Client: How does a nanobody cover a surface where greasy and aromatic side chains lie among charged ones, when burying a charge without a partner is costly? My target is Imm1, the immunity protein of a predicted polymorphic toxin system from Pseudonocardiaceae.

Target sequence: MKTAAAGLLADGGADLRSLPLDLDLVDLLRTANAQRPKQAWTFYLDPSDRLAPSLTVGLNGPKGFVRWWTGKATLRPEMATLTGEYVDYWSGGHHFQSDIGEEVPAEYVFAVVVEFVATHRRPAWLRWEDNAA

Starting nanobody: QVQLVESGGGLVQAGDSLRLSCAASGRTSSLLVMGWFRQAPGKERERVASIFLLSGRTDYADSVKGRFTISRDNAKRTLYLQMNTLKPEDTAVYYCAALSANGRAYWGQGTQVTVSS

Modelled complex:
Amino acid sequence: MKTAAAGLLADGGADLRSLPLDLDLVDLLRTANAQRPKQAWTFYLDPSDRLAPSLTVGLNGPKGFVRWWTGKATLRPEMATLTGEYVDYWSGGHHFQSDIGEEVPAEYVFAVVVEFVATHRRPAWLRWEDNAA
Amino acid sequence: QVQLVESGGGLVQAGDSLRLSCAASGRTSSLLVMGWFRQAPGKERERVASIFLLSGRTDYADSVKGRFTISRDNAKRTLYLQMNTLKPEDTAVYYCAALSANGRAYWGQGTQVTVSS
Repeated sequence: MKTAAAGLLADGGADLRSLPLDLDLVDLLRTANAQRPKQAWTFYLDPSDRLAPSLTVGLNGPKGFVRWWTGKATLRPEMATLTGEYVDYWSGGHHFQSDIGEEVPAEYVFAVVVEFVATHRRPAWLRWEDNAA
Repeated sequence: QVQLVESGGGLVQAGDSLRLSCAASGRTSSLLVMGWFRQAPGKERERVASIFLLSGRTDYADSVKGRFTISRDNAKRTLYLQMNTLKPEDTAVYYCAALSANGRAYWGQGTQVTVSS
């Protein structure tokens, strides 16, 4: 079970339309994070449409990151950090580097992912950087 | 599986304070985040404040920062929203909400807050 479900994310991405309805995505991501930190994934509404929204997330032990693609811009949580380091992540074998100060608690990653997969809409449970405009 | 019941709403004057409570029952162990949303007549529902249950980290809408405070008791069965320096534009139905690890959202019935000038 977990091995077959882990294969759904093995190449760094998932089409929301192809995910099993009964998938325990939080458990899958927690398991992946425990096995190898600094992994990233993109969840697509439509991987063939570059203007369709998508969610990119990463997990690195107790931290991770979230990025929302609006079709025009990439948005990050509206969180201020004055310090930090670039963090290397890997998405399907490809290098991906977070911005300085981008990492957030892993619990934000879980909340954002489960909401997006369930609603197919931009997650509302945390502030995105365009909310202040 | 999760029930949320708000209380504490009412009619107050601008500048007053009010405290909303949200009693949570049922299978609350799978909840990831809880929060308060509000909806004024003719407007879309908006997030007011949220609290992430593992870390206790909070997040607020700009319109309420510095005036509203979200908190939980140690038993983590009651969510609060302390609303200070209330303004007429805070008038809305306030909803307690929670998001579960399985992606399900739970909503209370709402409690009316009316702030008169």

Consultant: It has to match both shape and polarity. Every structure and outcome here is computed, with no measured affinity behind it. Numbering runs sequentially along each chain, without an antibody scheme. Replacements are always in the binder, and each mutant is compared with the reference, the best design so far.

Client: In CDR2, S55 hydrogen-bonds to target E107; in CDR3, L99 rests against target A111, V114, E115 and W125. Does S55->K/L99->I make the association less stable?

Consultant: Yes, it is predicted to be far less stable. No reliable binding arrangement emerges, and either replacement could be responsible.

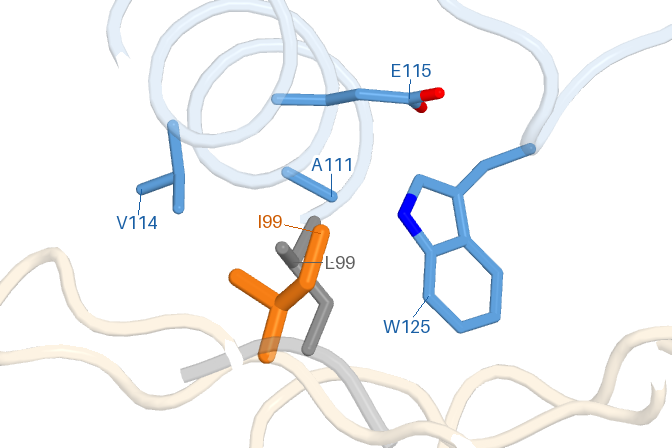
L99->I beside target A111, V114, E115 and W125, with the old side chain gray, the new one orange and target residues blue. Throughout, dashed lines are the polar contacts of just the one model drawn; some don't hold up in repeat predictions, and the text doesn't count them.

Client: L54 in CDR2 grazes target E107, and A101 in CDR3 grazes target V26 and V114. Would binding be better or worse after L54->E/A101->T?

Consultant: Better, by prediction. E54 forms a salt bridge with target R30, while T101 keeps the same light contacts. The charge pair is the likelier cause, though neither replacement is tested alone. This becomes the reference.

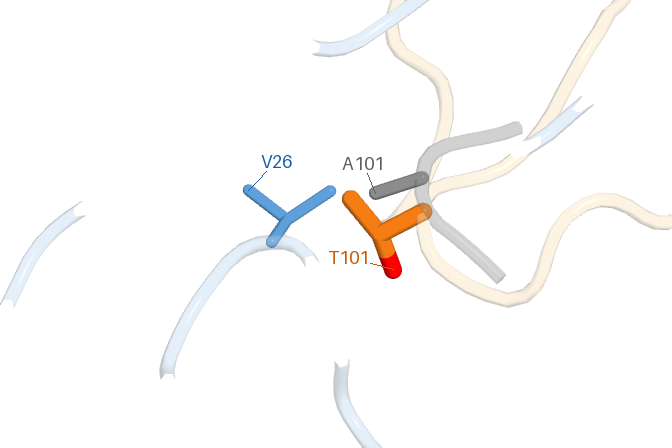
A101->T with target V26.

Client: T58 in CDR2 just brushes target Y108. Briefly: T58->S and binding?

Consultant: No real effect is expected. Serine has no persistent target contact, so the lost methyl probably contributes little. The reference stays.

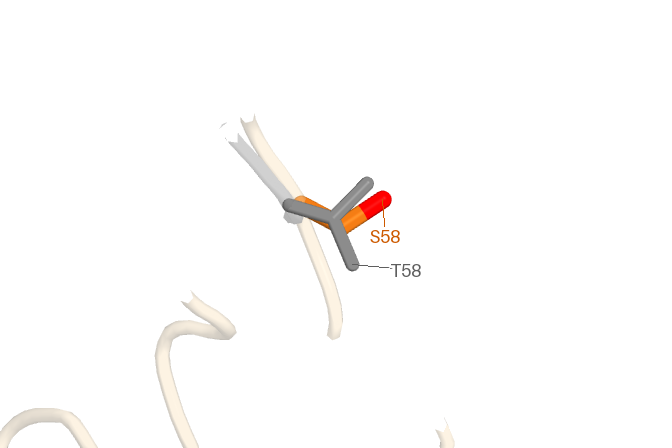
T58->S, with no target residue near enough to draw.

Client: L32 in CDR1 lies against target F110 and A111. Does L32->N weaken the association?

Consultant: Yes, greatly, in the prediction, which finds no dependable pose. A polar amide is probably a poor cover for that nonpolar patch.

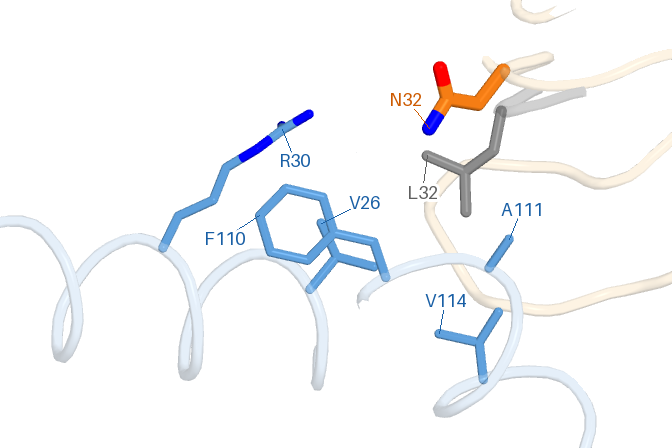
L32->N overlaid on the reference pose, with target V26, R30, F110, A111 and V114.

Client: F52 in CDR2 sits against target E107, Y108 and A111. Better or worse after F52->R?

Consultant: Much worse, the prediction says, with no trustworthy placement. Arginine could in principle pair with E107, but this spot seems to prefer nonpolar packing.

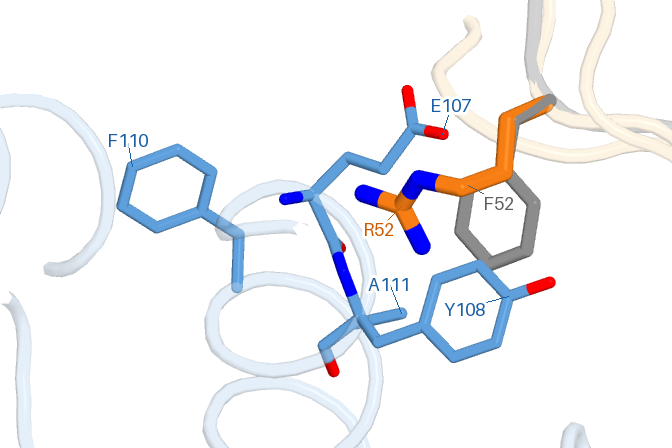
F52->R overlaid on the reference pose, with target E107, Y108, F110 and A111.

Client: Take F52 again, plus G103 in CDR3, which skims target V114 and A118. What does F52->L/G103->E do?

Consultant: It severely impairs predicted binding, leaving the complex without a clear geometry. Glutamate beside nonpolar residues may be costly, but the lost ring is also a suspect.

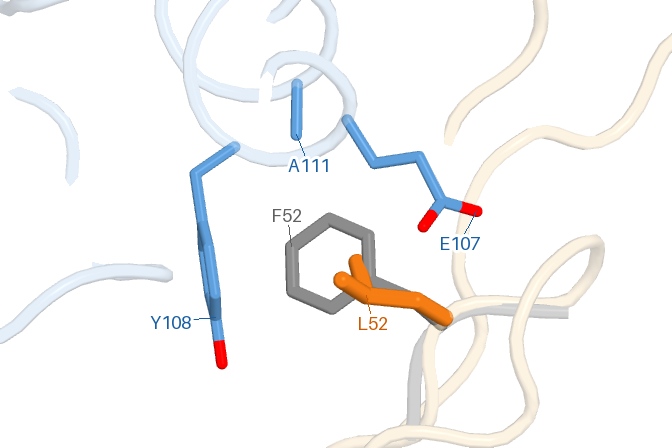
F52->L with target E107, Y108 and A111.

Client: S55 has its hydrogen bond to target E107, and A98 in CDR3 lightly touches target W125. Is the complex less stable with S55->K/A98->L?

Consultant: Yes, modelled stability falls. K55 only grazes E107, and L98 stays marginal to W125. Binder L32 gains target V114, but F52 loses target A111. Opposite charge evidently does not guarantee a salt bridge, though the blame cannot be divided.

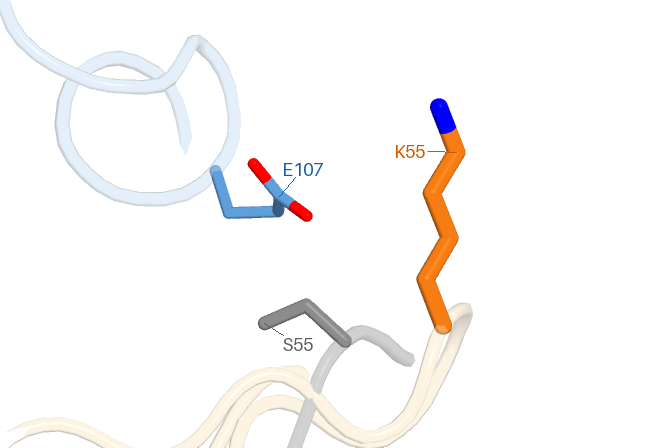
S55->K with target E107.

Client: R57 in CDR2 leans on target P105 and Y108, while G103 skims target V114 and A118. Would R57->V/G103->F bind better or worse?

Consultant: Worse, as computed. F103 nestles against target L25, V114, V117 and A118, but V57 keeps only a trace of contact with Y108, and binder L99 loses V114. The new ring may gain its packing at a neighbor's expense.

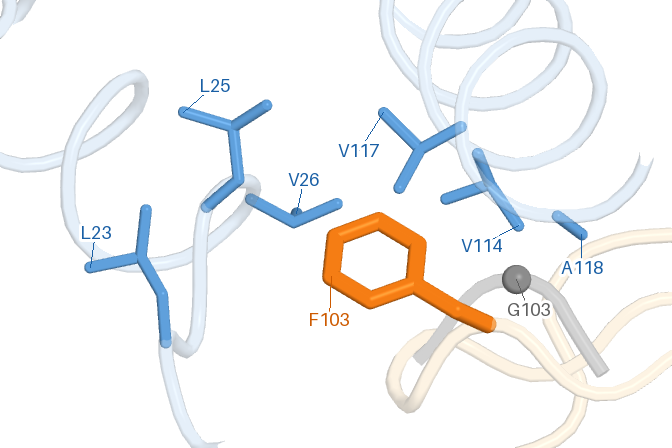
G103->F with target L23, L25, V26, V114, V117 and A118.

Client: L99 spans target A111, V114, E115 and W125. Briefly: L99->W and binding?

Consultant: A large predicted loss. W99 hydrogen-bonds to E115 and meets W125, as binder F52 now does, but no longer covers A111 or V114. Binder S50 and A97 lose W125, and L32 loses target F110. The indole seems too bulky, disturbing the surrounding fit.

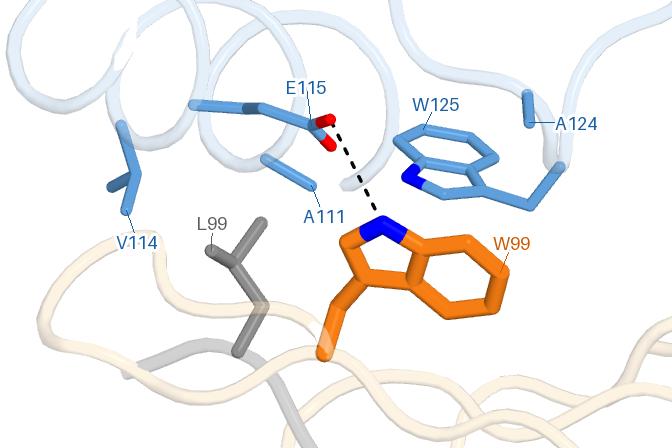
L99->W with target A111, V114, E115, A124 and W125.

Client: A98 is at the edge of target W125. Does A98->V destabilize the association?

Consultant: No, predicted stability is about the same. Valine is equally peripheral to W125, and we keep the reference.

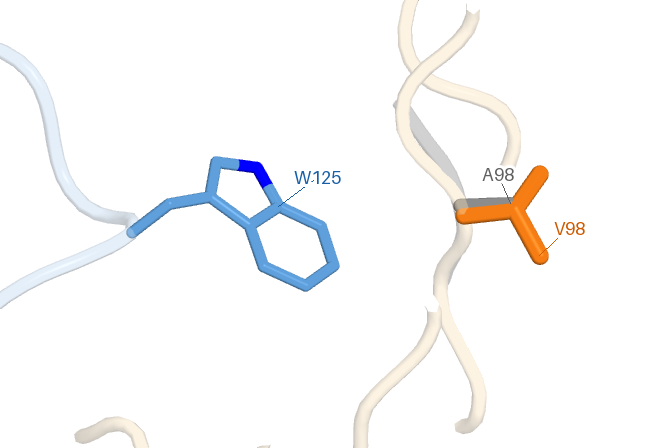
A98->V with target W125.

Client: F52 covers target E107, Y108 and A111, and L99 covers A111, V114, E115 and W125. Better or worse after F52->V/L99->F?

Consultant: Far worse, by prediction, with no credible docked structure. Shrinking one side chain and enlarging the other preserves greasiness but presumably spoils the shape; either could suffice.

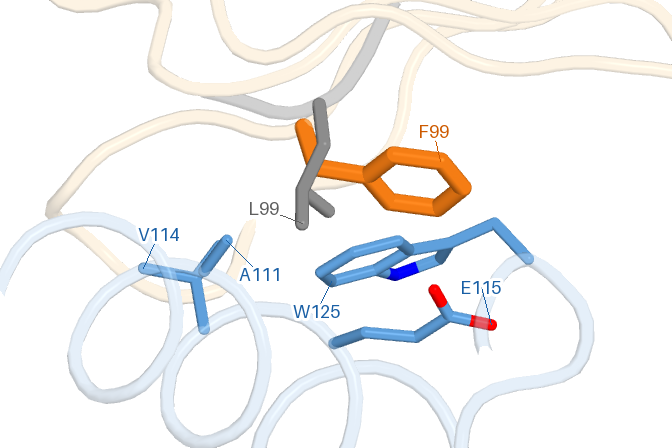
L99->F with target A111, V114, E115 and W125.

Client: V33 in CDR1 contacts target W125, and E54 pairs with target R30. What about V33->T/E54->Q?

Consultant: It impairs modelled binding. T33 still meets W125, but Q54 has no lasting target contact. That fits a useful salt bridge at 54, although the new hydroxyl beside W125 may also cost something.

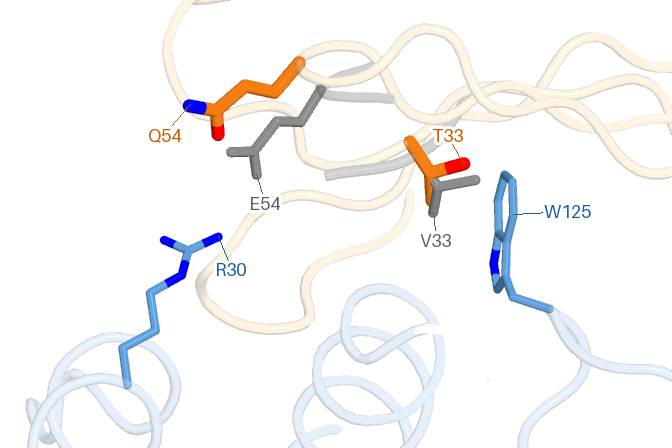
V33->T/E54->Q with target R30 and W125.

Client: N102 in CDR3 has no consistent contact with the target. Does N102->R make the association less stable?

Consultant: No, it is predicted to become more stable. R102 lies along target D24, forms a salt bridge with it and hydrogen-bonds to the backbone of target D22. Arginine's length and charge appear to suit this acidic loop. This is the new reference.

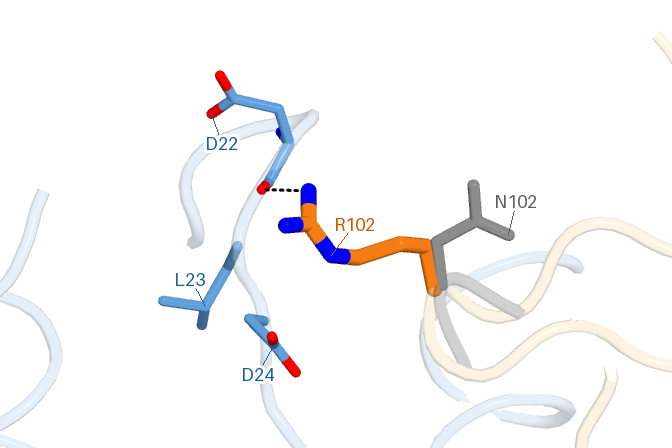
N102->R with target D22, L23 and D24.

Client: Back to L99, against target A111, V114, E115 and W125. Would L99->M bind better or worse?

Consultant: Neither, predicted binding is similar. Methionine keeps the same partners, probably because it is flexible and close to leucine in size. Leucine stays.

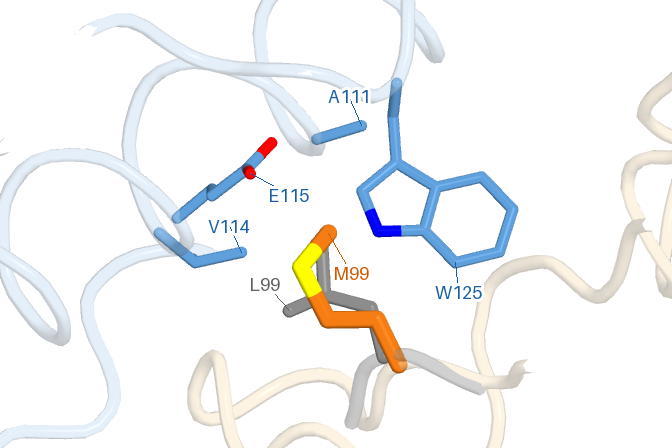
L99->M with target A111, V114, E115 and W125.

Client: F52 contacts target E107, Y108 and A111; R57 now touches target P105 and forms a salt bridge with E107. Briefly: F52->L/R57->V?

Consultant: Little computed effect, so the reference stands. L52 settles against P105, E107 and Y108, while V57 merely brushes P105. Binder S50 and the E54 backbone gain hydrogen bonds to Y108 and E107 respectively, and framework R47 meets target R127, perhaps compensating. This shifts suspicion in the earlier pairs toward the replacements at 103, though the reference has since changed.

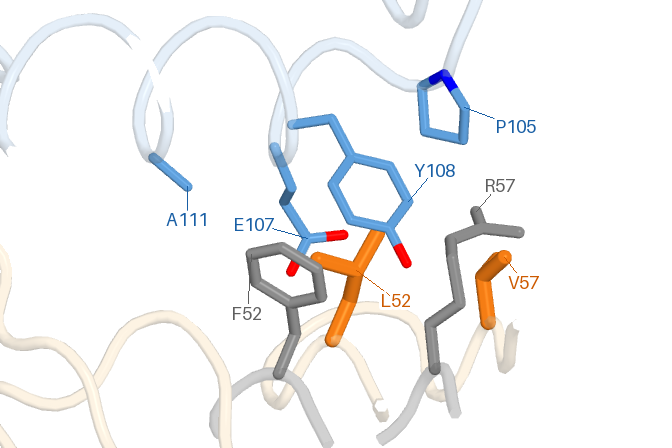
F52->L/R57->V with target P105, E107, Y108 and A111.

Client: L32 covers target F110 and A111. Is the association less stable after L32->K?

Consultant: Yes, drastically so in the prediction, and no convincing pose results. As with asparagine, a polar group seems unwelcome on this patch.

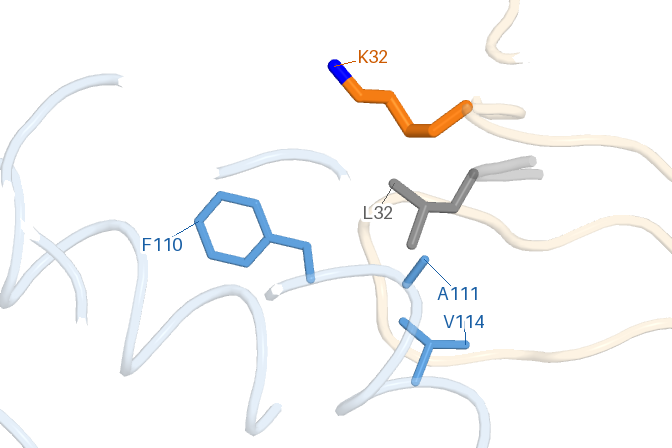
L32->K with target F110, A111 and V114.

Client: R57 touches target P105 and pairs with E107. Better or worse after R57->Y?

Consultant: Neither, it is expected to be similar. Y57 lies against P105 and target Y108, and binder D59 gains packing and a hydrogen bond with Y108, plausibly offsetting the lost salt bridge. Arginine stays.

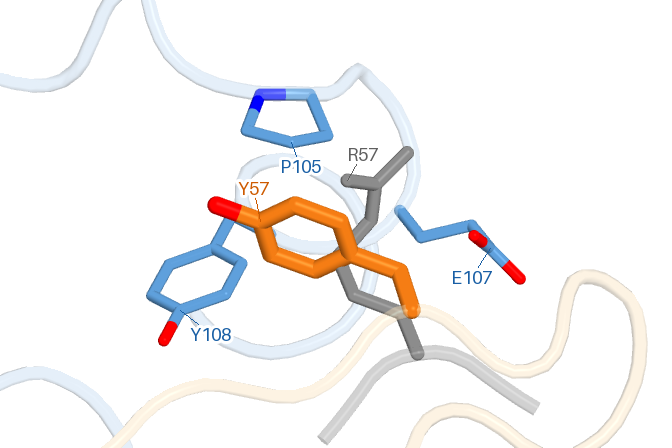
R57->Y with target P105, E107 and Y108.

Client: A98 makes only glancing contact with target W125. Briefly: A98->I and binding?

Consultant: It greatly improves predicted binding and becomes the reference. I98 still hardly reaches W125, so its own contacts do not explain this. Elsewhere, binder L32 gains target V26, R47 hydrogen-bonds to the W125 backbone, D59 hydrogen-bonds to target Y108, and D62 is no longer near the like-charged target E78. Isoleucine may adjust how CDR3 sits in a way the smaller valine does not.

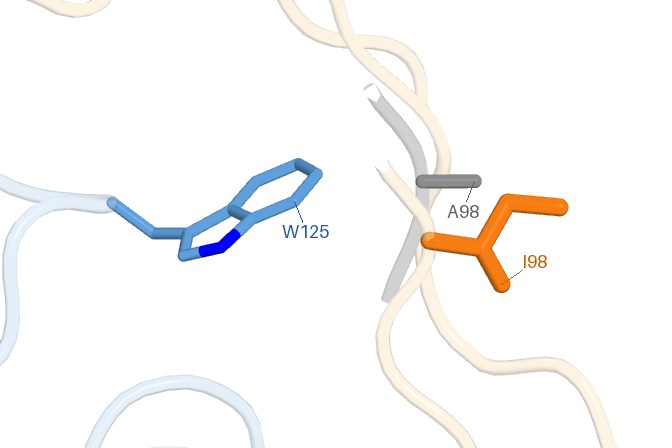
A98->I with target W125.

Client: Which design is best overall?

Consultant: The one carrying L54->E/A98->I/A101->T/N102->R, predicted to bind far better than the start.

Final nanobody: QVQLVESGGGLVQAGDSLRLSCAASGRTSSLLVMGWFRQAPGKERERVASIFLESGRTDYADSVKGRFTISRDNAKRTLYLQMNTLKPEDTAVYYCAILSTRGRAYWGQGTQVTVSS

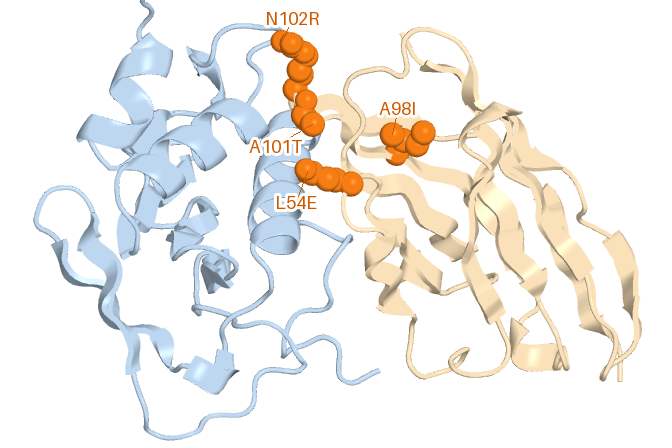
The whole final complex, with the target pale blue, the binder pale orange and side chains that differ from the start as orange spheres.

Client: So what does this target want from a binder?

Consultant: The predictions favor a closely fitted nonpolar center. Binder L32 covers target V26, F110 and A111. Leucine or methionine at 99 fits against A111, V114, E115 and W125. Phenylalanine at 52 covers E107, Y108 and A111, with leucine tolerated in one combination. Binder V33, F37, R47, S50 and A97 surround target W125, and isoleucine is favored at 98, apparently acting indirectly.

Around that center, they favor matched polar partners: binder E54 with target R30, S55 with E107, D59 with Y108, and R102 with D22 and D24. In the final model, binder T101 also hydrogen-bonds to D24 and the L25 and V26 backbone, and R104 pairs with D22. Positions 57 and 58 allow some variation.

They disfavor polar or charged residues at 32, arginine at 52 and tryptophan at 99. Lysine at 55, isoleucine or phenylalanine at 99, and glutamate or phenylalanine at 103 also warrant caution, though each appears only alongside another replacement.